Engineer: The target is a restriction endonuclease from Fusobacteriia: MDYRDLNIGDKIGNKDIAELFLCSNQGGVRKSKKTNTIVLIAKFDNCSYKHRKEGDTLYFTGMGKKGNQEMKRQNKSILNAADEGFALHLFEVYEEGTYEYAGEVELADIPLVEEQADDTGAMRDVFMFPLKKRNK

The starting nanobody, numbered sequentially along its chain: QVKLEESGGGLVQAGRSLRLSCAASEHTESYDYMGWFRQAPGKERESVAVISYDGSRTSYADSVKGRFTISRDNAKKTLYLQMNSLKPEDTAVYYCAAYNYDNLSNSSWGQGTQVTVSS

Co-folded model of the target and the binder:
């Protein structure tokens, strides 16, 4: 099965994502040079990363569990995705183990910076990546 | 670190406008971005607007899009926030910041200027 056969709203498992996109089964940002894709996992259950939906925009919280986040590695991959020819594919998780396909998205604007608690309750700055559905 | 000083805050009636300024003590070319942030009593600090050094890229919080405009004048070492159609929900202390995405811990912050919007 090709990931292009996914429909918005499809619910699949973590292993299925790794197989379809040829990517890691770990982390919230999963880059694959084999498929030229970056899979984004937005978990909305009690996670340390507080993603937000506002209108047609998902503000995806960057990676980095403690201290101020850095625009490196996974975060830089999101920032540079369009320039490097990587398509962003979003999955939303509302209950453990179930990944709901939200479609292909794009970074709409440069990231905002927001204050959020880390896993110890300490406040730090995180990136908020504004993602919108790709126009078709 | 650059020193930042905000000005232009005050009490204003809803529907009116204010322009905030942020004066930098030296040129800010070592910072990729400058931005305006705000914090209302009992709330976490939130981003309002961000602008790149050359002014070519901006981003706004959804709550202010279409009403607020960020701009900068690098020759004057000044960042601006034009705030139109103000609402009581815009009441906050507004902070100017200069920062780089690769090291947010080295950000420079102003002391803040109070904006109060009466209904």
């Amino acid at each position: 099965m090709d990931y292009r056969d996914l429909n918005i709203g499809d619910k699949i498992g973590n292993k299925d994502i790794a197989e379809l996109f040829l990517c890691s089964n770990q982390g919230g940002v999963r880059k694959s040079k084999k498929t030229n894709t970056i899979v984004l996992i937005a978990k909305f259950d009690n996670c340390s990363y507080k993603h937000r939906k506002e209108g047609d925009t998902l503000y995806f919280t960057g990676m980095g569990k403690k201290g101020n986040q850095e625009m490196k590695r996974q975060n830089k991959s999101i920032l540079n995705a369009a320039d490097e020819g990587f398509a962003l594919h979003l999955f939303e998780v509302y209950e453990e183990g179930t990944y709901e396909y939200a479609g292909e998205v794009e970074l709409a604007d440069i990231p905002l910076v927001e204050e959020q608690a880390d896993d110890t309750g300490a406040m730090r700055d995180v990136f908020m990546f504004p993602l919108k559905k790709r126009n078709k | 670190q650059v020193k930042l000083e905000e000005s232009g805050g005050g009490l204003v009636q809803a529907g009116r406008s204010l322009r905030l300024s942020c004066a930098a003590s030296e040129h800010t070319e070592s910072y990729d971005y400058m931005g305006w942030f705000r914090q209302a009593p009992g709330k976490e600090r939130e981003s309002v607007a961000v602008i790149s050094y050359d002014g070519s890229r901006t981003s706004y919080a959804d709550s202010v899009k279409g009403r607020f405009t960020i701009s900068r004048d690098n020759a004057k070492k000044t960042l601006y926030l034009q705030m139109n159609s103000l609402k009581p929900e815009d009441t906050a202390v507004y902070y100017c910041a200069a920062y780089n995405y690769d090291n947010l811990s080295n950000s420079s912050w102003g002391q803040g200027t109070q904006v109060t919007v009466s209904s």

Analyst: All structures and binding outcomes here are computed predictions, not measurements.

Engineer: Evaluate the effect of binder tyrosine 99 to arginine, in CDR3, on affinity.

Analyst: Predicted affinity decreases sharply. Tyr99 rests against Val113 on a target strand, whereas the mutant has no reliable docking. A flexible, charged chain is probably a poor replacement for the ring.

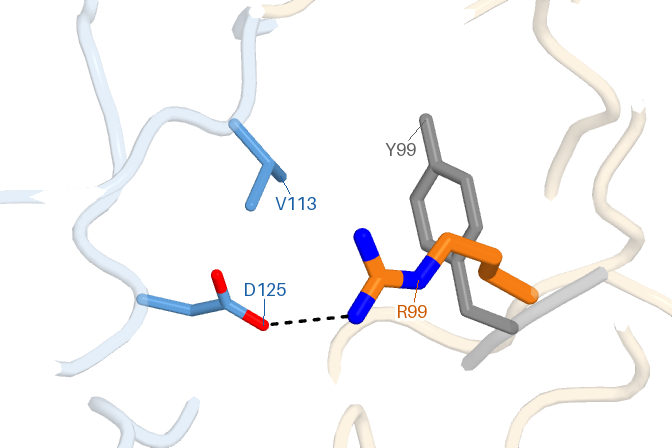
Tyrosine 99 to arginine near target Val113 and Asp125, with the old side chain gray, the new orange and the target blue. Here and below, any dashes link polar atoms that lie close in one sampled model; only those that persist from model to model count as bonds in the text.

Engineer: Which direction does binding move with tyrosine 99 to alanine?

Analyst: Far downward in the prediction, again without a dependable placement. Alanine removes the ring beside target Val113 and adds no charge, so losing the ring seems costly in itself.

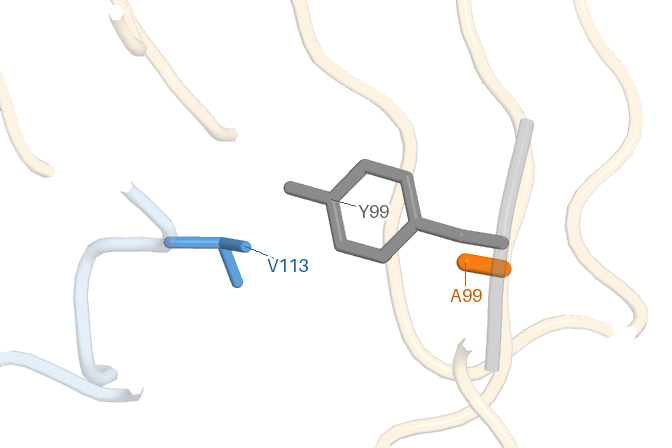
Tyrosine 99 to alanine near target Val113.

Engineer: What happens with aspartate 32 to asparagine, tyrosine 53 to tryptophan, tyrosine 99 to isoleucine and leucine 104 to proline?

Analyst: Predicted binding drops steeply, and the pose becomes uncertain. Binder Asp32 and Tyr53 have no lasting target contacts, but CDR3's Leu104 lies against target Asn68, Val113, Asp125 and Phe127. Proline there or the missing ring at 99 could be responsible.

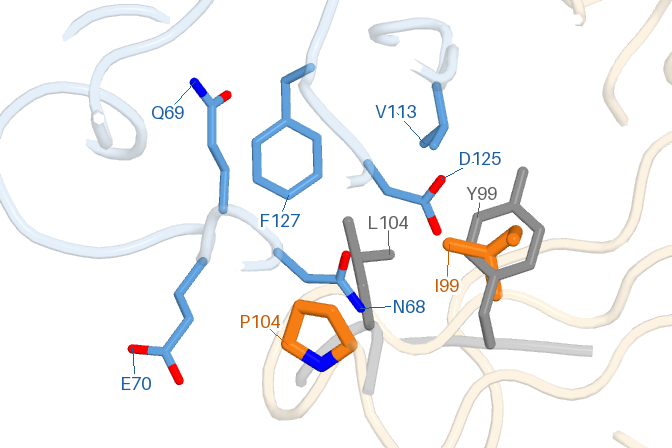
Leucine 104 to proline and tyrosine 99 to isoleucine near target Asn68, Val113 and Phe127.

Engineer: Characterise tyrosine 33 to aspartate, valine 50 to serine, leucine 104 to phenylalanine and serine 105 to aspartate.

Analyst: Very unfavourable: modelled binding suffers, with no trustworthy complex. In the template, the best design so far, Tyr33 and Val50 cover the target's loop residue Ile110, and Ser105 hydrogen-bonds to target Asn68. Polar replacements probably suit Ile110 poorly, though no substitution is isolated.

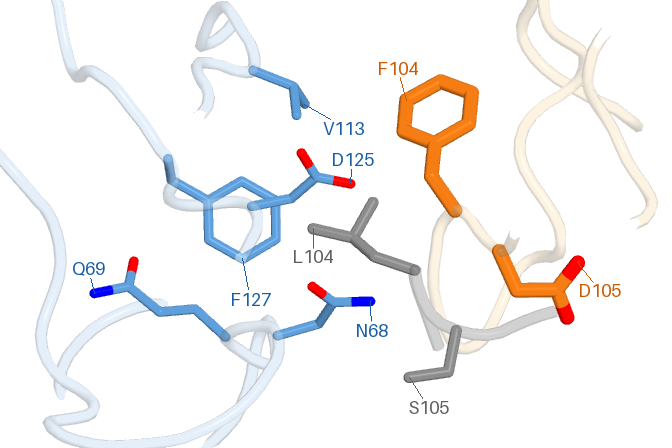
Leucine 104 to phenylalanine and serine 105 to aspartate, overlaid on the template's pose near target Asn68 and Phe127.

Engineer: Evaluate threonine 58 to tyrosine, in CDR2.

Analyst: There is no discernible effect on predicted affinity, so the template stays. Either side chain only grazes target Asp109 and Ile110.

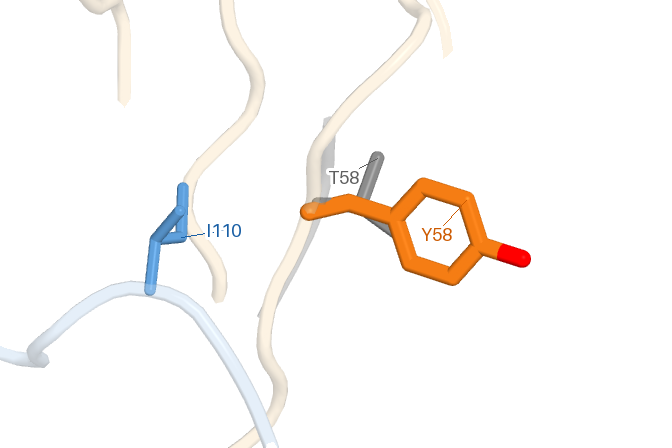
Threonine 58 to tyrosine near target Ile110.

Engineer: Which way does binding move with arginine 57 to phenylalanine and leucine 104 to alanine?

Analyst: Steeply downward in the model, leaving the docking unresolved. The template's Arg57 leans on target Ile110, where a rigid ring may fit badly. Alanine also lacks leucine's reach toward target Phe127, so either could be the cause.

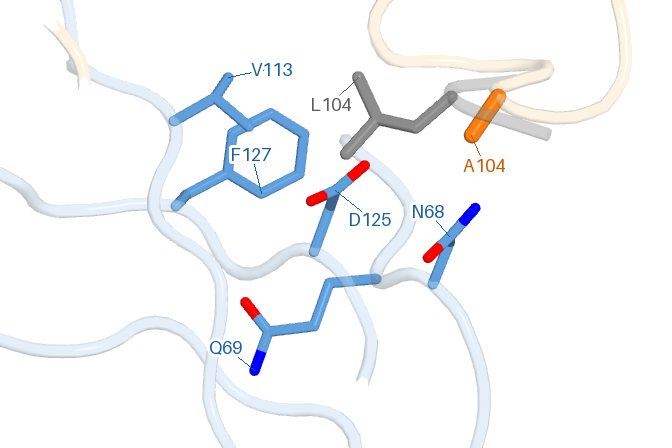
Leucine 104 to alanine, overlaid on the template's pose near target Asn68, Val113 and Phe127.

Engineer: What happens with arginine 57 to lysine and threonine 58 to tyrosine?

Analyst: Predicted binding goes up, and this becomes the template. Lys57 still meets target Ile110, and Tyr58 remains peripheral. Binder Arg45 gains a backbone hydrogen bond to target Glu115, while Tyr99 eases away from target Val113. Tyr58 alone is neutral, which points to lysine or the pairing.

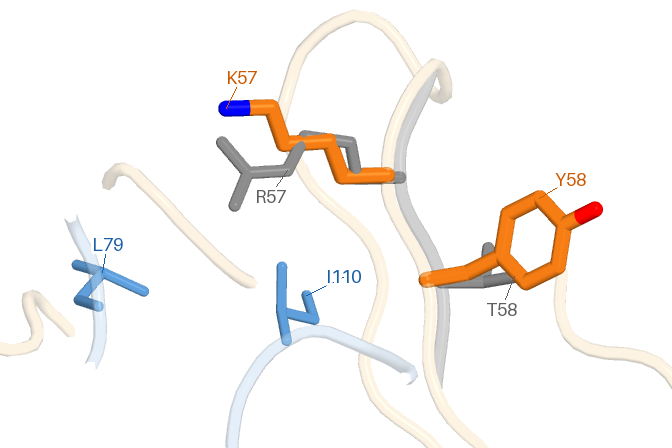
Arginine 57 to lysine and threonine 58 to tyrosine near target Leu79 and Ile110.

Engineer: Characterise lysine 57 to proline.

Analyst: Strongly unfavourable in the prediction, with no credible pose. Proline lacks the long chain that lies along target Ile110, and it may distort CDR2's backbone.

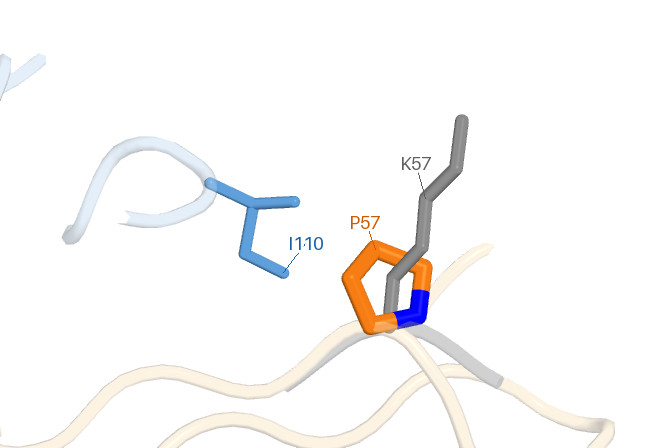
Lysine 57 to proline near target Ile110.

Engineer: Evaluate tyrosine 99 to phenylalanine.

Analyst: Predicted affinity increases, and this mutant is carried forward. Both rings only brush target Val113, but binder Arg45 gains a salt bridge to target Glu115. Given the earlier replacements, the ring seems to matter, perhaps by supporting CDR3, while the hydroxyl is dispensable.

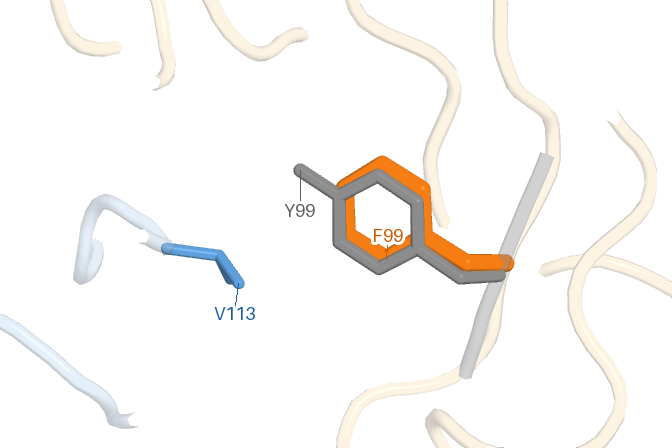
Tyrosine 99 to phenylalanine near target Val113.

Engineer: Where does binding go with serine 30 to glycine, valine 50 to isoleucine, isoleucine 51 to glutamate and serine 52 to asparagine?

Analyst: Upward in the model, and all four join the template. CDR2's Ile50 keeps target Ile110 and also reaches Leu112, while the other three make no persistent target contact. Binder Ser47 shifts from target Leu112 to Val113, and binder Asp62 loses a hydrogen bond to target Tyr59. Fuller hydrophobic packing is a plausible cause, but Ile50 is not tested alone.

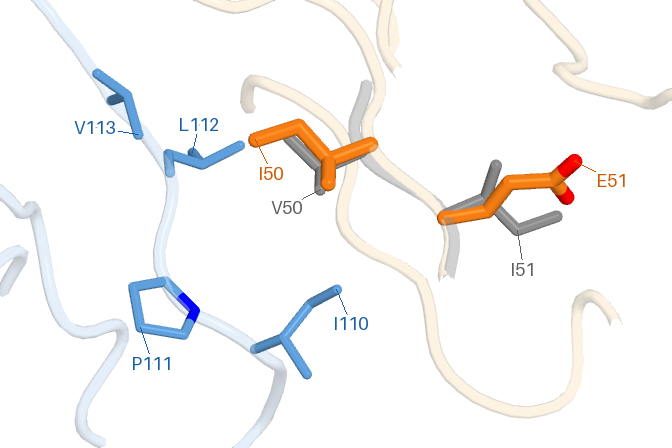
Valine 50 to isoleucine and isoleucine 51 to glutamate near target Ile110 and Leu112.

Engineer: What happens with aspartate 102 to threonine and serine 105 to alanine?

Analyst: Predicted binding falls a long way. Binder position 102 stays marginal, skimming target Met71 and now Glu70. Ala105 lacks the hydroxyl that bonds to target Asn68, which may explain the loss, although threonine could contribute.

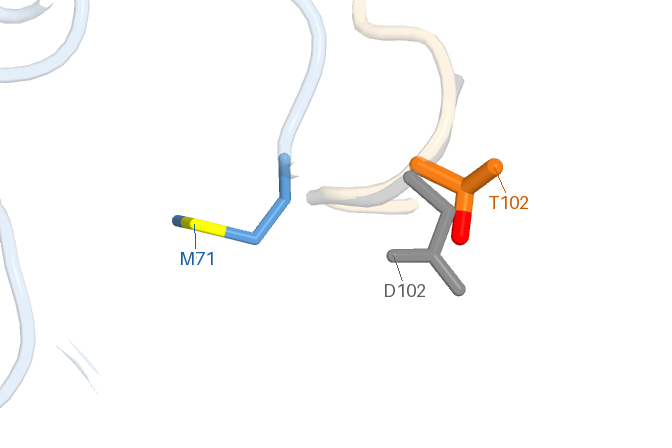
Aspartate 102 to threonine near target Met71.

Engineer: Characterise lysine 57 to leucine, tyrosine 58 to phenylalanine, serine 59 to tryptophan and leucine 104 to histidine.

Analyst: Very unfavourable: modelled binding suffers and the placement is unreliable. The template's Ser59, in CDR2, hydrogen-bonds to target Ile110's backbone and nestles against Leu112, where tryptophan may be too large. Histidine also puts a polar ring by target Phe127. Their effects cannot be separated.

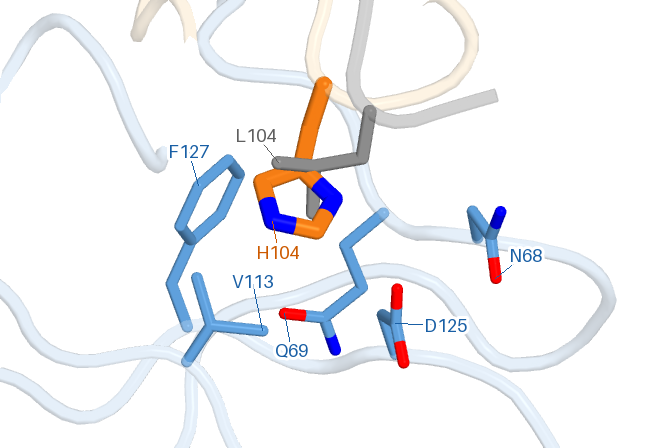
Leucine 104 to histidine near target Asn68 and Phe127.

Engineer: Evaluate tyrosine 33 to methionine and lysine 57 to serine.

Analyst: Predicted affinity decreases. Ser57 still contacts target Ile110, but Met33, in CDR1, only skims it. Losing tyrosine's broad face may be the cost, though serine could share the blame.

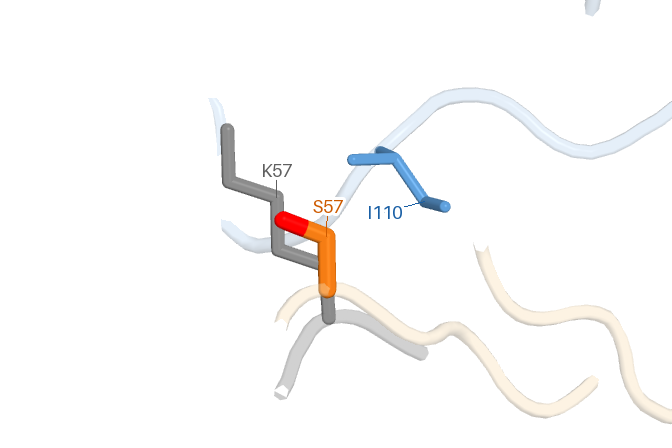
Lysine 57 to serine near target Ile110.

Engineer: Which direction does binding move with isoleucine 50 to methionine?

Analyst: Far downward in the prediction. Met50 keeps target Leu112 but loses Ile110. Binder Glu44 loses its packing against target Glu115, and Arg45 its backbone pairing there. New contacts from binder Ser47 to target Leu112 and binder Leu104 to target Asp125 evidently do not compensate. Branched shape seems to matter beyond hydrophobicity.

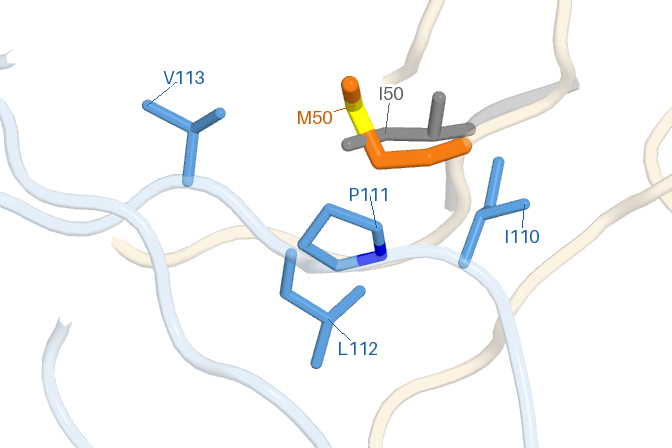
Isoleucine 50 to methionine near target Ile110 and Leu112.

Engineer: What happens with tyrosine 58 to serine, serine 59 to arginine, tyrosine 101 to threonine and leucine 104 to phenylalanine?

Analyst: Predicted binding plunges, with no settled pose. The template's Tyr101, in CDR3, spans target Met71, Pro111, Val113 and Phe127 and hydrogen-bonds to Pro111's backbone. Threonine is probably too short for that, but the bulkier residues at 59 and 104 are also suspects.

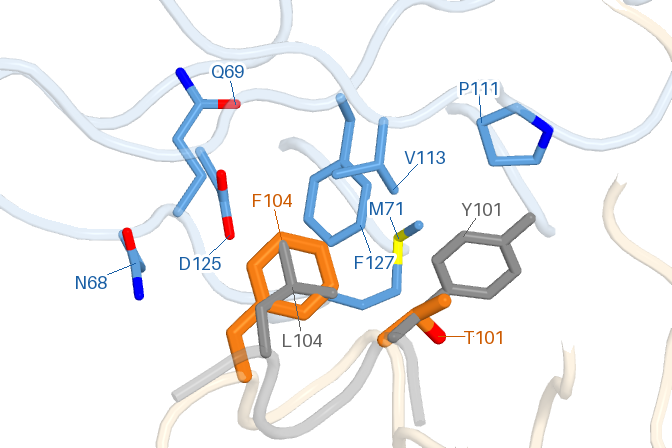
Tyrosine 101 to threonine and leucine 104 to phenylalanine near target Met71, Pro111 and Phe127.

Engineer: Characterise tyrosine 58 to tryptophan and serine 59 to glutamate.

Analyst: Strongly unfavourable in the model, with the docking in doubt. Binder position 58 has little target contact, so suspicion falls on glutamate. It cannot donate serine's hydrogen bond to target Ile110 and brings negative charge near Asp109. Tryptophan's role remains open.

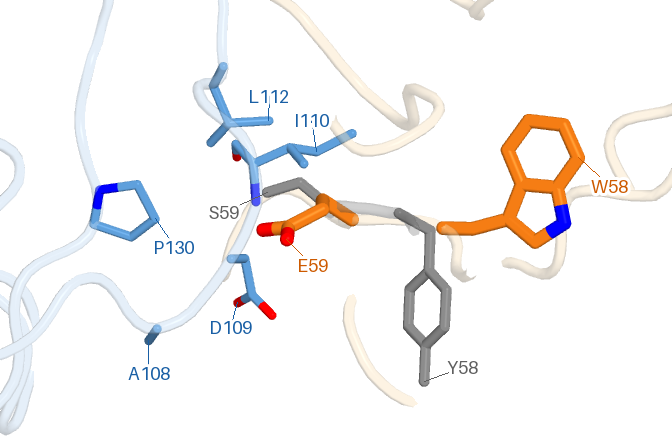
Serine 59 to glutamate and tyrosine 58 to tryptophan, overlaid on the template's pose near target Asp109, Ile110 and Leu112.

Engineer: Which design comes out best?

Analyst: The template carrying Gly30, Ile50, Glu51, Asn52, Lys57, Tyr58 and Phe99, with a confident pose and far better predicted binding than the start: QVKLEESGGGLVQAGRSLRLSCAASEHTEGYDYMGWFRQAPGKERESVAIENYDGSKYSYADSVKGRFTISRDNAKKTLYLQMNSLKPEDTAVYYCAAFNYDNLSNSSWGQGTQVTVSS

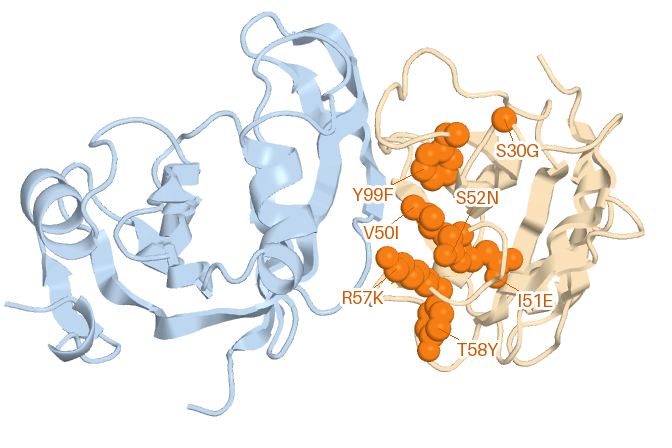
The final complex, with the target pale blue, the binder pale orange and the substituted side chains as orange spheres.

Engineer: What does this target want from a binder?

Analyst: The predictions favour covering target Ile110 and Leu112 with binder Tyr33, a branched hydrophobe at 50, lysine at 57 and a small hydrogen-bonding serine at 59. In CDR3, they favour phenylalanine at 99, Tyr101 and Leu104 against the patch around target Phe127, and Ser105 bonding to target Asn68. Much of that evidence comes from combined substitutions.

The framework contributes too, though it is never varied. Ser47 and Arg45 pair with the target's backbone at Val113 and Glu115, and Arg45 forms salt bridges with target Glu115 and Asp125.

The predictions argue against losing the ring at 99, proline at 57 and methionine at 50, and more tentatively against bulk or charge at 59 and replacing Leu104.